A tryptophan on a β-strand, with a valine and a proline nearby, marked the hydrophobic part of the site studied here, which also took in charged residues on surrounding helices and loops. The target was a TIGR03667 family PPOX class F420-dependent oxidoreductase from a Chloroflexota bacterium, possibly a single domain of it. All structures and binding outcomes were computational predictions, and none came from an assay.

Target sequence: MPDITLDTSTERGRHVAARLRGDIVAWLTTVRPDGQPDTVPVWFLWDGATAVIYSRPNQVKLRNVASNPRVSLVVDDTHGGADVIRIEGAAAIDESHPACDASPAYVAKYEAHIIDLGYTLPEFAATYSAPLIITPTKYRT

Starting 64-residue minibinder: MLTYEEIVELYFKSRKEYKKQGKRLPAKAFLEKMKEAGFNEDPEYAEGIAMMLVARYGYNEDDD

Computed backbone of the complex, before any changes:
């Protein structure tokens, strides 16, 4: 978990950190119990060390992670392939993690998009109540 | 089975319908429309697509 740190002493590392903070959508790949990779778009918040994805409970990605914690996360916008940001990681549900409406950073990043989905912030937080934490094991940037 | 282009068309058609009522399209309503149109075998992917389209085509671009 803490043995892989994004190196922000370099321009590339600072750029990657900025993309992870600011980009709205990534693609999450999890593995089903039968070995089939399953890839879906997600919203995510990067805190400098981990990504959190807030999910509805009882979803396929959560069951996949419980069976196999290995995941891949790819930031959606690759700038035509010129700027690909991919993280290999281990994912776990952490029910003690703050809810999304108790995270000022999440609210700042996503509140306008939550409204555009047709939710109030409390409705969204109550619906997307399962925090899925991704801890990087390798940066492919 | 809907193609991505057909999903995008459905999204904007549905937004226009809700706009006539003075409303933003709720994700729940769009997911139901996708299901009714035959995209119901991967609901988690459908939800992710809705989140992606909202982020990509926010109301400010269409409402100007």
């Amino acid at each position: 978990m803490p043995d892989i740190t994004l190196d922000t002493s370099t321009e590339r590392g600072r750029h990657v950190a900025a993309r992870l903070r600011g980009d709205i959508v990534a693609w999450l790949t999890t593995v089903r119990p039968d070995g089939q990779p399953d890839t879906v778009p997600v919203w995510f918040l990067w805190d400098g060390a981990t990504a959190v994805i807030y999910s509805r409970p009882n979803q396929v990605k959560l069951r996949n992670v419980a069976s196999n914690p290995r995941v891949s996360l790819v930031v959606d916008d690759t700038h035509g392939g010129a700027d690909v940001i991919r993280i290999e990681g281990a994912a776990a549900i952490d029910e003690s993690h703050p809810a999304c409406d108790a995270s000022p950073a999440y609210v700042a990043k996503y509140e306008a998009h939550i409204i555009d989905l047709g939710y109030t912030l409390p409705e969204f937080a109550a619906t997307y109540s399962a925090p899925l934490i991704i801890t990087p094991t390798k940066y492919r940037t | 089975m809907l193609t991505y282009e057909e999903i995008v068309e459905l999204y904007f058609k549905s937004r226009k319908e809700y706009k006539k009522q003075g409303k933003r399209l709720p994700a729940k309503a769009f997911l139901e429309k996708m299901k009714e149109a035959g995209f119901n075998e991967d609901p988690e992917y459908a939800e992710g697509i809705a989140m992606m389209l909202v982020a990509r085509y926010g109301y400010n671009e269409d409402d100007d």

The starting design, which met the target mainly through its third helix, served as the first lead. Each candidate carried one substitution in the binder and was compared with the current lead.

Our model estimated that E to K at position 44 greatly diminished binding. In helix 3, the binder's E44 had lain against target Q59, V60 and K61, hydrogen-bonding to the backbone of the last two and forming a salt bridge with K61. The candidate could not be placed reliably, probably because lysine cannot accept those hydrogen bonds and would repel K61.

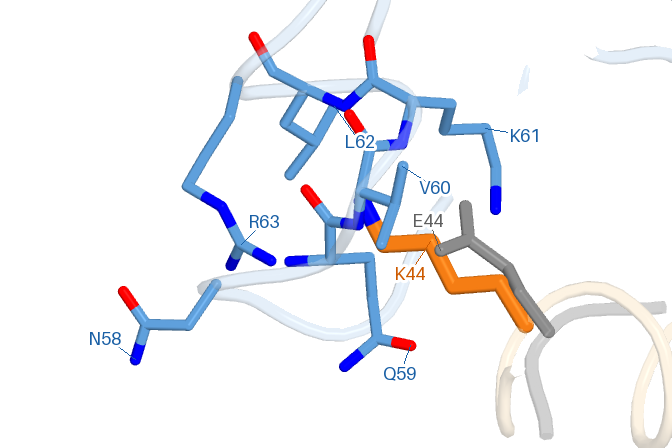
E to K at position 44, laid onto the earlier design's pose near target Q59, V60 and K61, with the old side chain gray, the new one orange and target residues blue. These views use one predicted model apiece and draw its polar contacts as dashes; a bond that most other predictions lack is treated as absent in the text.

Scoring Y to replace E at position 44 suggested much poorer binding, again without a dependable model of the complex. Tyrosine brought no positive charge, so losing the carboxylate, perhaps compounded by the ring's bulk, appeared to be damaging even without repulsion.

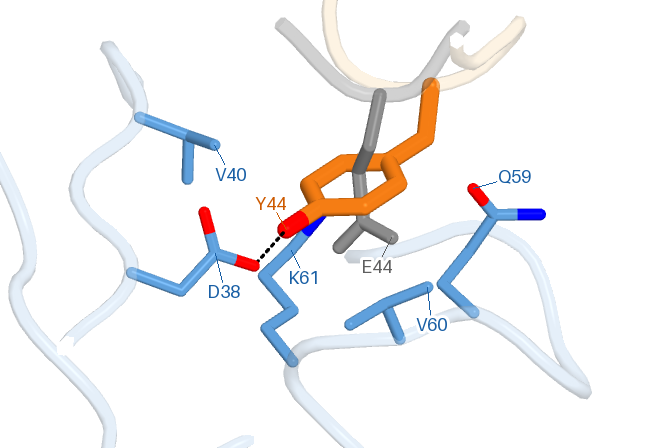
E to Y at position 44, with target V40, Q59, V60 and K61.

M to A at position 52 versus the current lead gave a predicted advantage to the lead. This helix 3 methionine had touched target V25 and W27, whereas alanine reached only V25. Although a contact with target H113 also shifted from binder V54 to A55, the likelier cost was leaving the tryptophan less well covered.

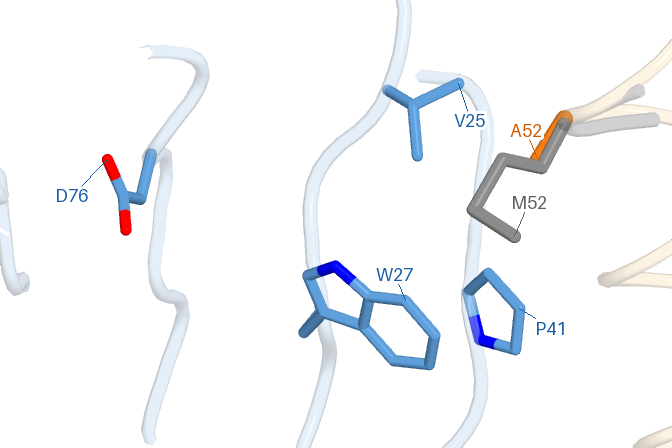
M to A at position 52, with target V25, W27, P41 and D76.

For this binder, E to M at position 47 was predicted to be about neutral. The helix 3 glutamate had formed a salt bridge with target R56 and had both hydrogen-bonded to and rested against Y128. Methionine only grazed Y128, and binder M51 lost contact with target F124. The contacts did not explain why these losses cost so little, and the lead was retained.

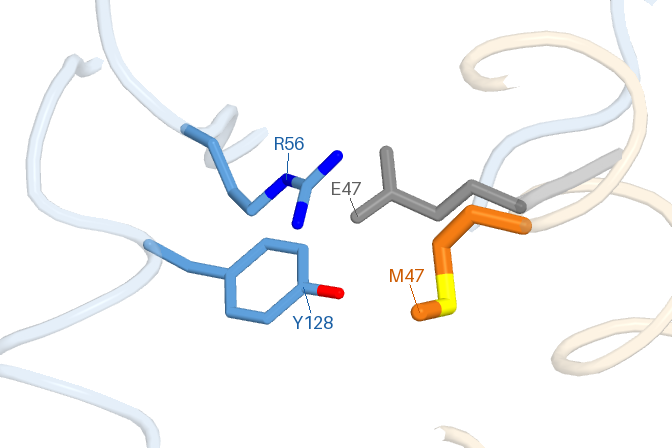
E to M at position 47, with target R56 and Y128.

Swapped into the current lead, R to E at position 24 severely impaired predicted binding. From a binder loop, the arginine had lain along target I115 and paired with D116. No credible arrangement emerged with glutamate, consistent with an attraction to D116 having become a repulsion.

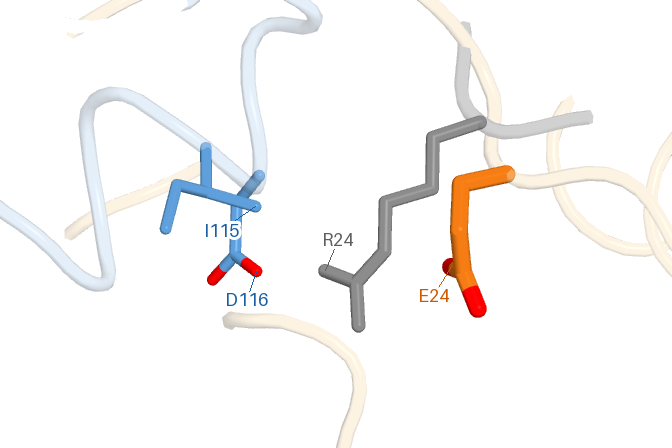
R to E at position 24, with target I115 and D116.

The bottom line on Y to I at position 45 was far poorer predicted binding. The helix 3 tyrosine had covered target W27, V40 and P41, and without it the binder's placement was uncertain. Isoleucine is also hydrophobic, so this patch presumably needed the reach or flat face of the ring.

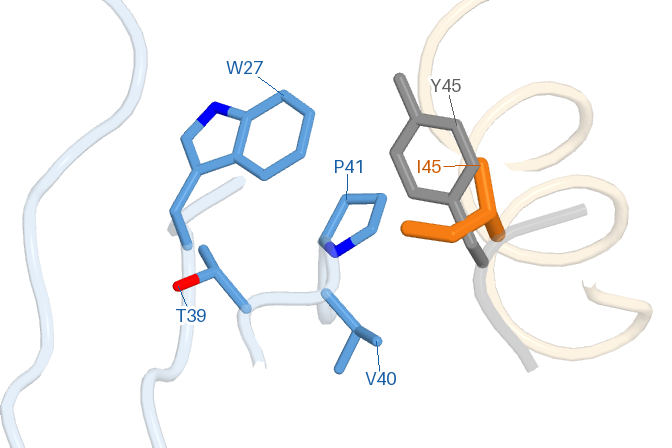
Y to I at position 45, with target W27, T39, V40 and P41.

Our model estimated that A to L at position 27 boosted binding. Leucine, in helix 2, kept alanine's backbone-to-backbone hydrogen bond and packing with target L117 and extended to Y119, plausibly burying more nonpolar surface. Elsewhere, binder I49 gained target P41, while binder A55 left target I24 and took over the H113 contact from binder V54. This candidate became the current lead.

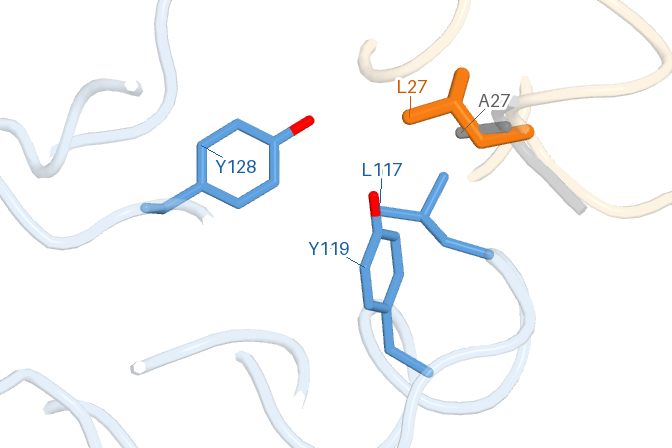
A to L at position 27, with target L117, Y119 and Y128.

Scoring I to V at position 49 suggested essentially unchanged binding, and the substitution was not kept. The helix 3 isoleucine had rested on target P41, which the shorter valine scarcely reached. That contact therefore seemed to contribute little.

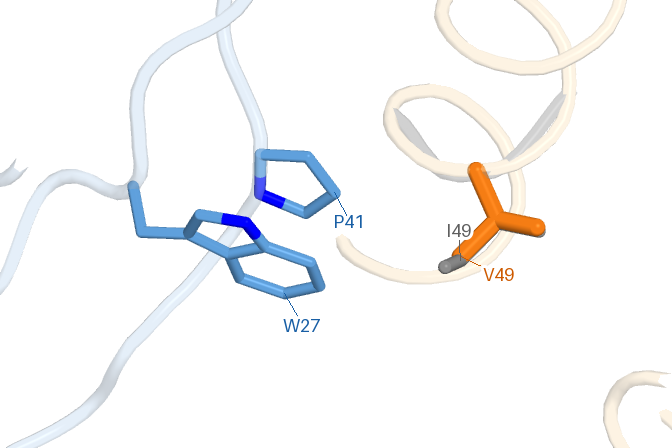
I to V at position 49, with target W27 and P41.

E to R at position 44 versus the current lead gave a large predicted advantage to the lead. As with lysine, no trustworthy complex was obtained. Arginine's side chain donates hydrogen bonds and is positive, making it a likely mismatch for both the backbone of target V60 and K61 and the charge of K61.

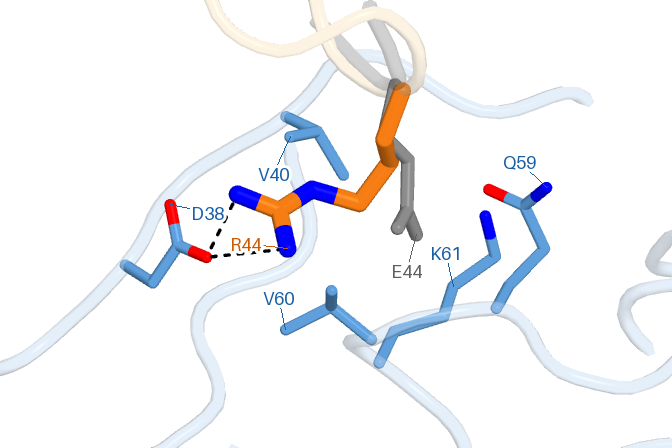
E to R at position 44, with target V40, Q59, V60 and K61.

For this binder, V to P at position 54 was predicted to hinder binding. Valine had touched target D116 and L117, and proline kept only L117. Binder A55 also lost target H113 and binder Y59 lost D116, although binder M52 gained P41. Proline lacks the amide hydrogen that a helix relies on, so it may have distorted this part of helix 3.

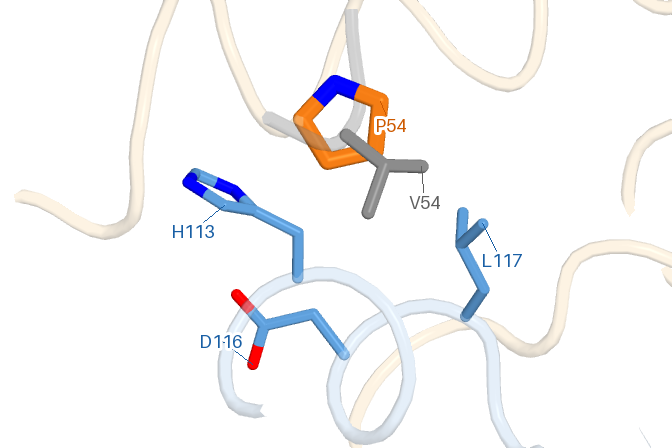
V to P at position 54, with target H113, D116 and L117.

Swapped into the current lead, M to K at position 51 did not appreciably alter predicted binding, and it was not carried forward. The helix 3 methionine had nestled among target W43, L117, F124 and Y128. Lysine lost the last two, but a backbone hydrogen bond to W43 appeared and binder A55 regained target I24. Lysine's aliphatic stem may have stood in for part of the methionine.

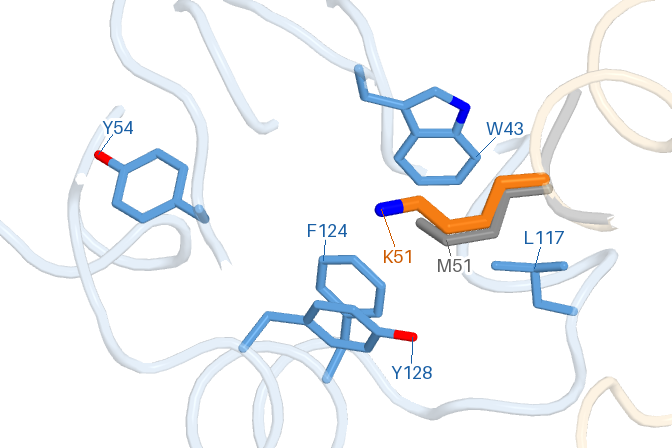
M to K at position 51, with target W43, L117, F124 and Y128.

The bottom line on G to L at position 48 was much poorer predicted binding. Glycine, in helix 3, had only brushed target P41, while leucine pressed on V40 and P41. Binder M52 gained P41 and binder D42 moved away from the like-charged target D38, but binder Y45 lost target W27. The added bulk probably kept the helix from seating as before.

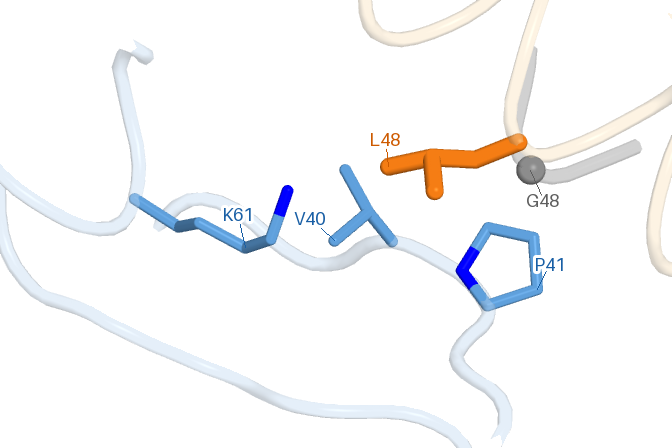
G to L at position 48, with target V40, P41 and K61.

Our model estimated that A to L at position 55 sharply diminished binding. Leucine retained this helix 3 alanine's contact with target H113 and added I24. Binder M52 gained target P41, but binder I49 lost it and binder M51 lost target F124. These shifts suggested a space too tight for leucine.

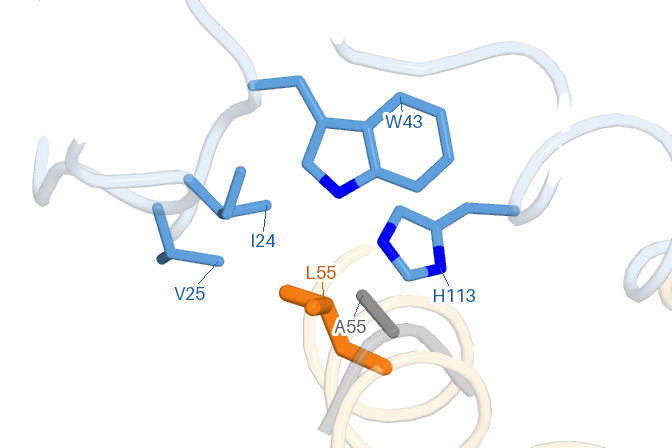
A to L at position 55, with target I24, V25, W43 and H113.

Scoring V to A at position 54 suggested about the same binding, so the lead stood. Like proline, alanine kept target L117 and gave up D116. The earlier penalty was thus more plausibly due to proline's effect on the backbone than to that missing contact.

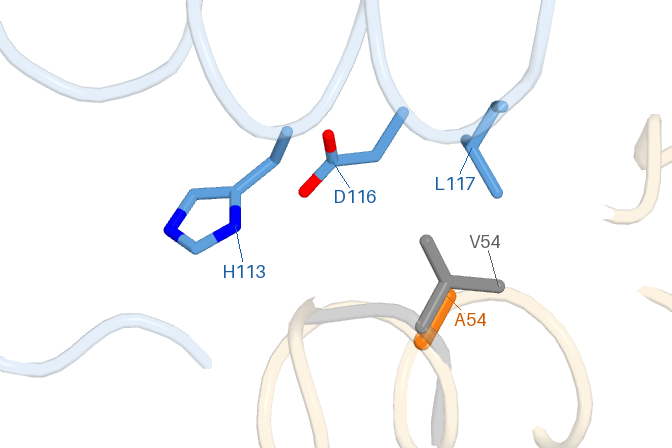
V to A at position 54, with target H113, D116 and L117.

E to K at position 47 versus the current lead strongly favored the lead in predicted binding, and the candidate had no well-defined position on the target. Since methionine had given up the salt bridge to target R56 at little cost, the likely problem was placing a positive charge next to that arginine.

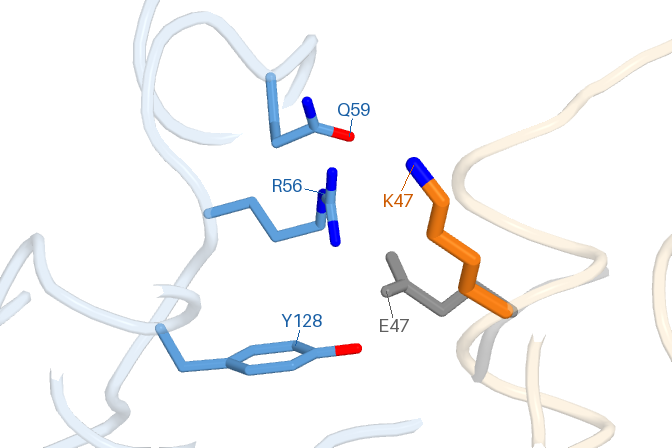
E to K at position 47, with target R56, Q59 and Y128.

For this binder, E to V at position 44 was predicted to hinder binding, though less drastically than the earlier substitutions there. Valine touched target V40 and Q59 but made neither the backbone hydrogen bonds nor the salt bridge with K61. A small neutral side chain apparently fitted without replacing what glutamate supplied.

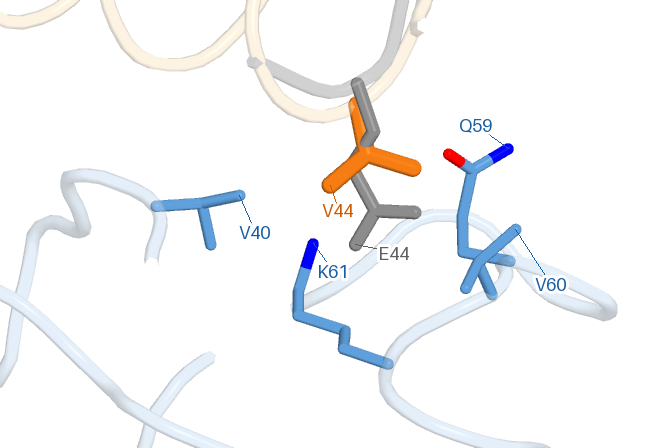
E to V at position 44, with target V40, Q59, V60 and K61.

Swapped into the current lead, G to R at position 58 boosted predicted binding. The glycine, in the loop after helix 3, had made only glancing contact with target D116. Arginine formed a salt bridge with D116 and lay against A112 and H113, so both its charge and its length probably helped. This candidate, which also carried L27, became the current lead.

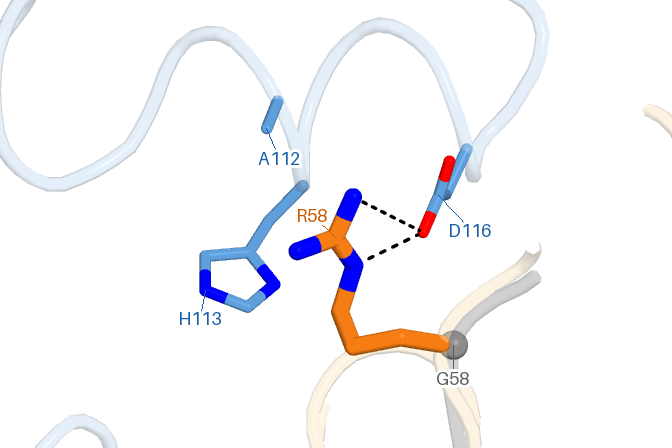
G to R at position 58, with target A112, H113 and D116.

The bottom line on E to D at position 47 was poorer predicted binding. Aspartate preserved the salt bridge with target R56 and the hydrogen bond and packing with Y128, so the contacts offered no explanation. Its shorter reach or lower helix propensity might have been responsible.

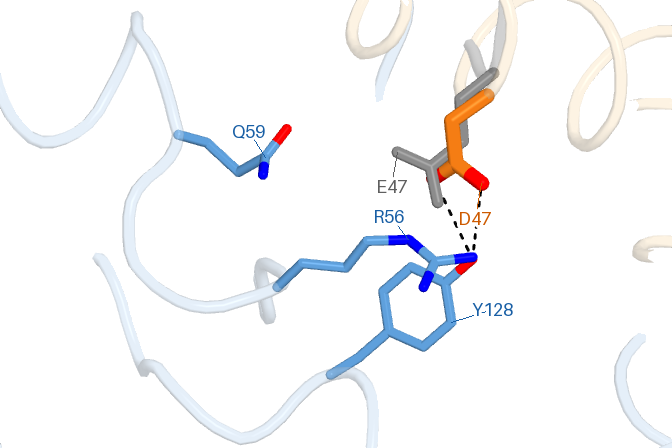
E to D at position 47, with target R56, Q59 and Y128.

Our model estimated that A to Q at position 55 greatly diminished binding. Glutamine kept target H113 and reached I24 and V25, while binder I49 lost target P41. With polar and nonpolar replacements both faring badly despite added contacts, size was the likely common cause.

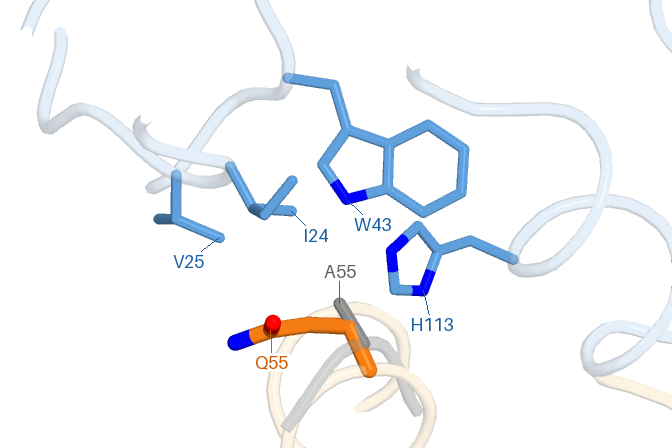
A to Q at position 55, with target I24, V25, W43 and H113.

The best design combined A to L at position 27 with G to R at position 58. Its interface was modelled with confidence, and it was predicted to bind far better than the starting design.

Final sequence: MLTYEEIVELYFKSRKEYKKQGKRLPLKAFLEKMKEAGFNEDPEYAEGIAMMLVARYRYNEDDD

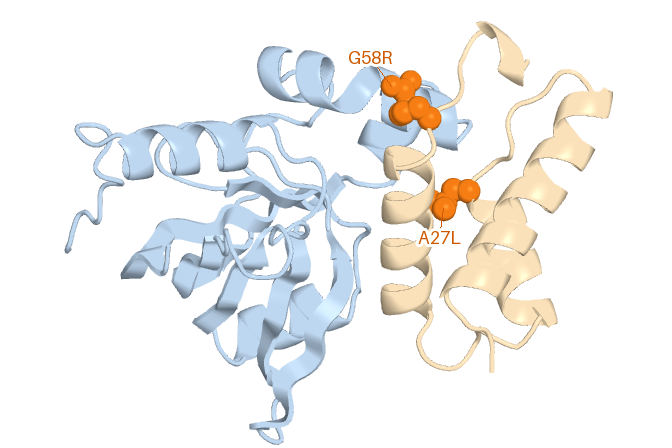
The whole final complex, with the target pale blue, the binder pale orange and the side chains that differ from the start as orange spheres.

The predictions favored a binder that matched the target's charges: glutamate at position 44 for the side chain of target K61 and the backbone of V60 and K61, and arginines at positions 24 and 58 for target D116. They also favored substantial nonpolar surfaces, with tyrosine at 45 over target W27, V40 and P41, methionine at 52 against target V25 and W27, and leucine at 27 against target L117 and Y119. Binder positions 48 and 55 did best as glycine and alanine. There was more latitude at 47 (glutamate or methionine), 49 (isoleucine or valine), 51 (methionine or lysine) and 54 (valine or alanine). The models argued against positive charge at 44 or 47, negative charge at 24, aspartate at 47, proline at 54, and bulk at 48 or 55, even where a larger side chain touched more of the target.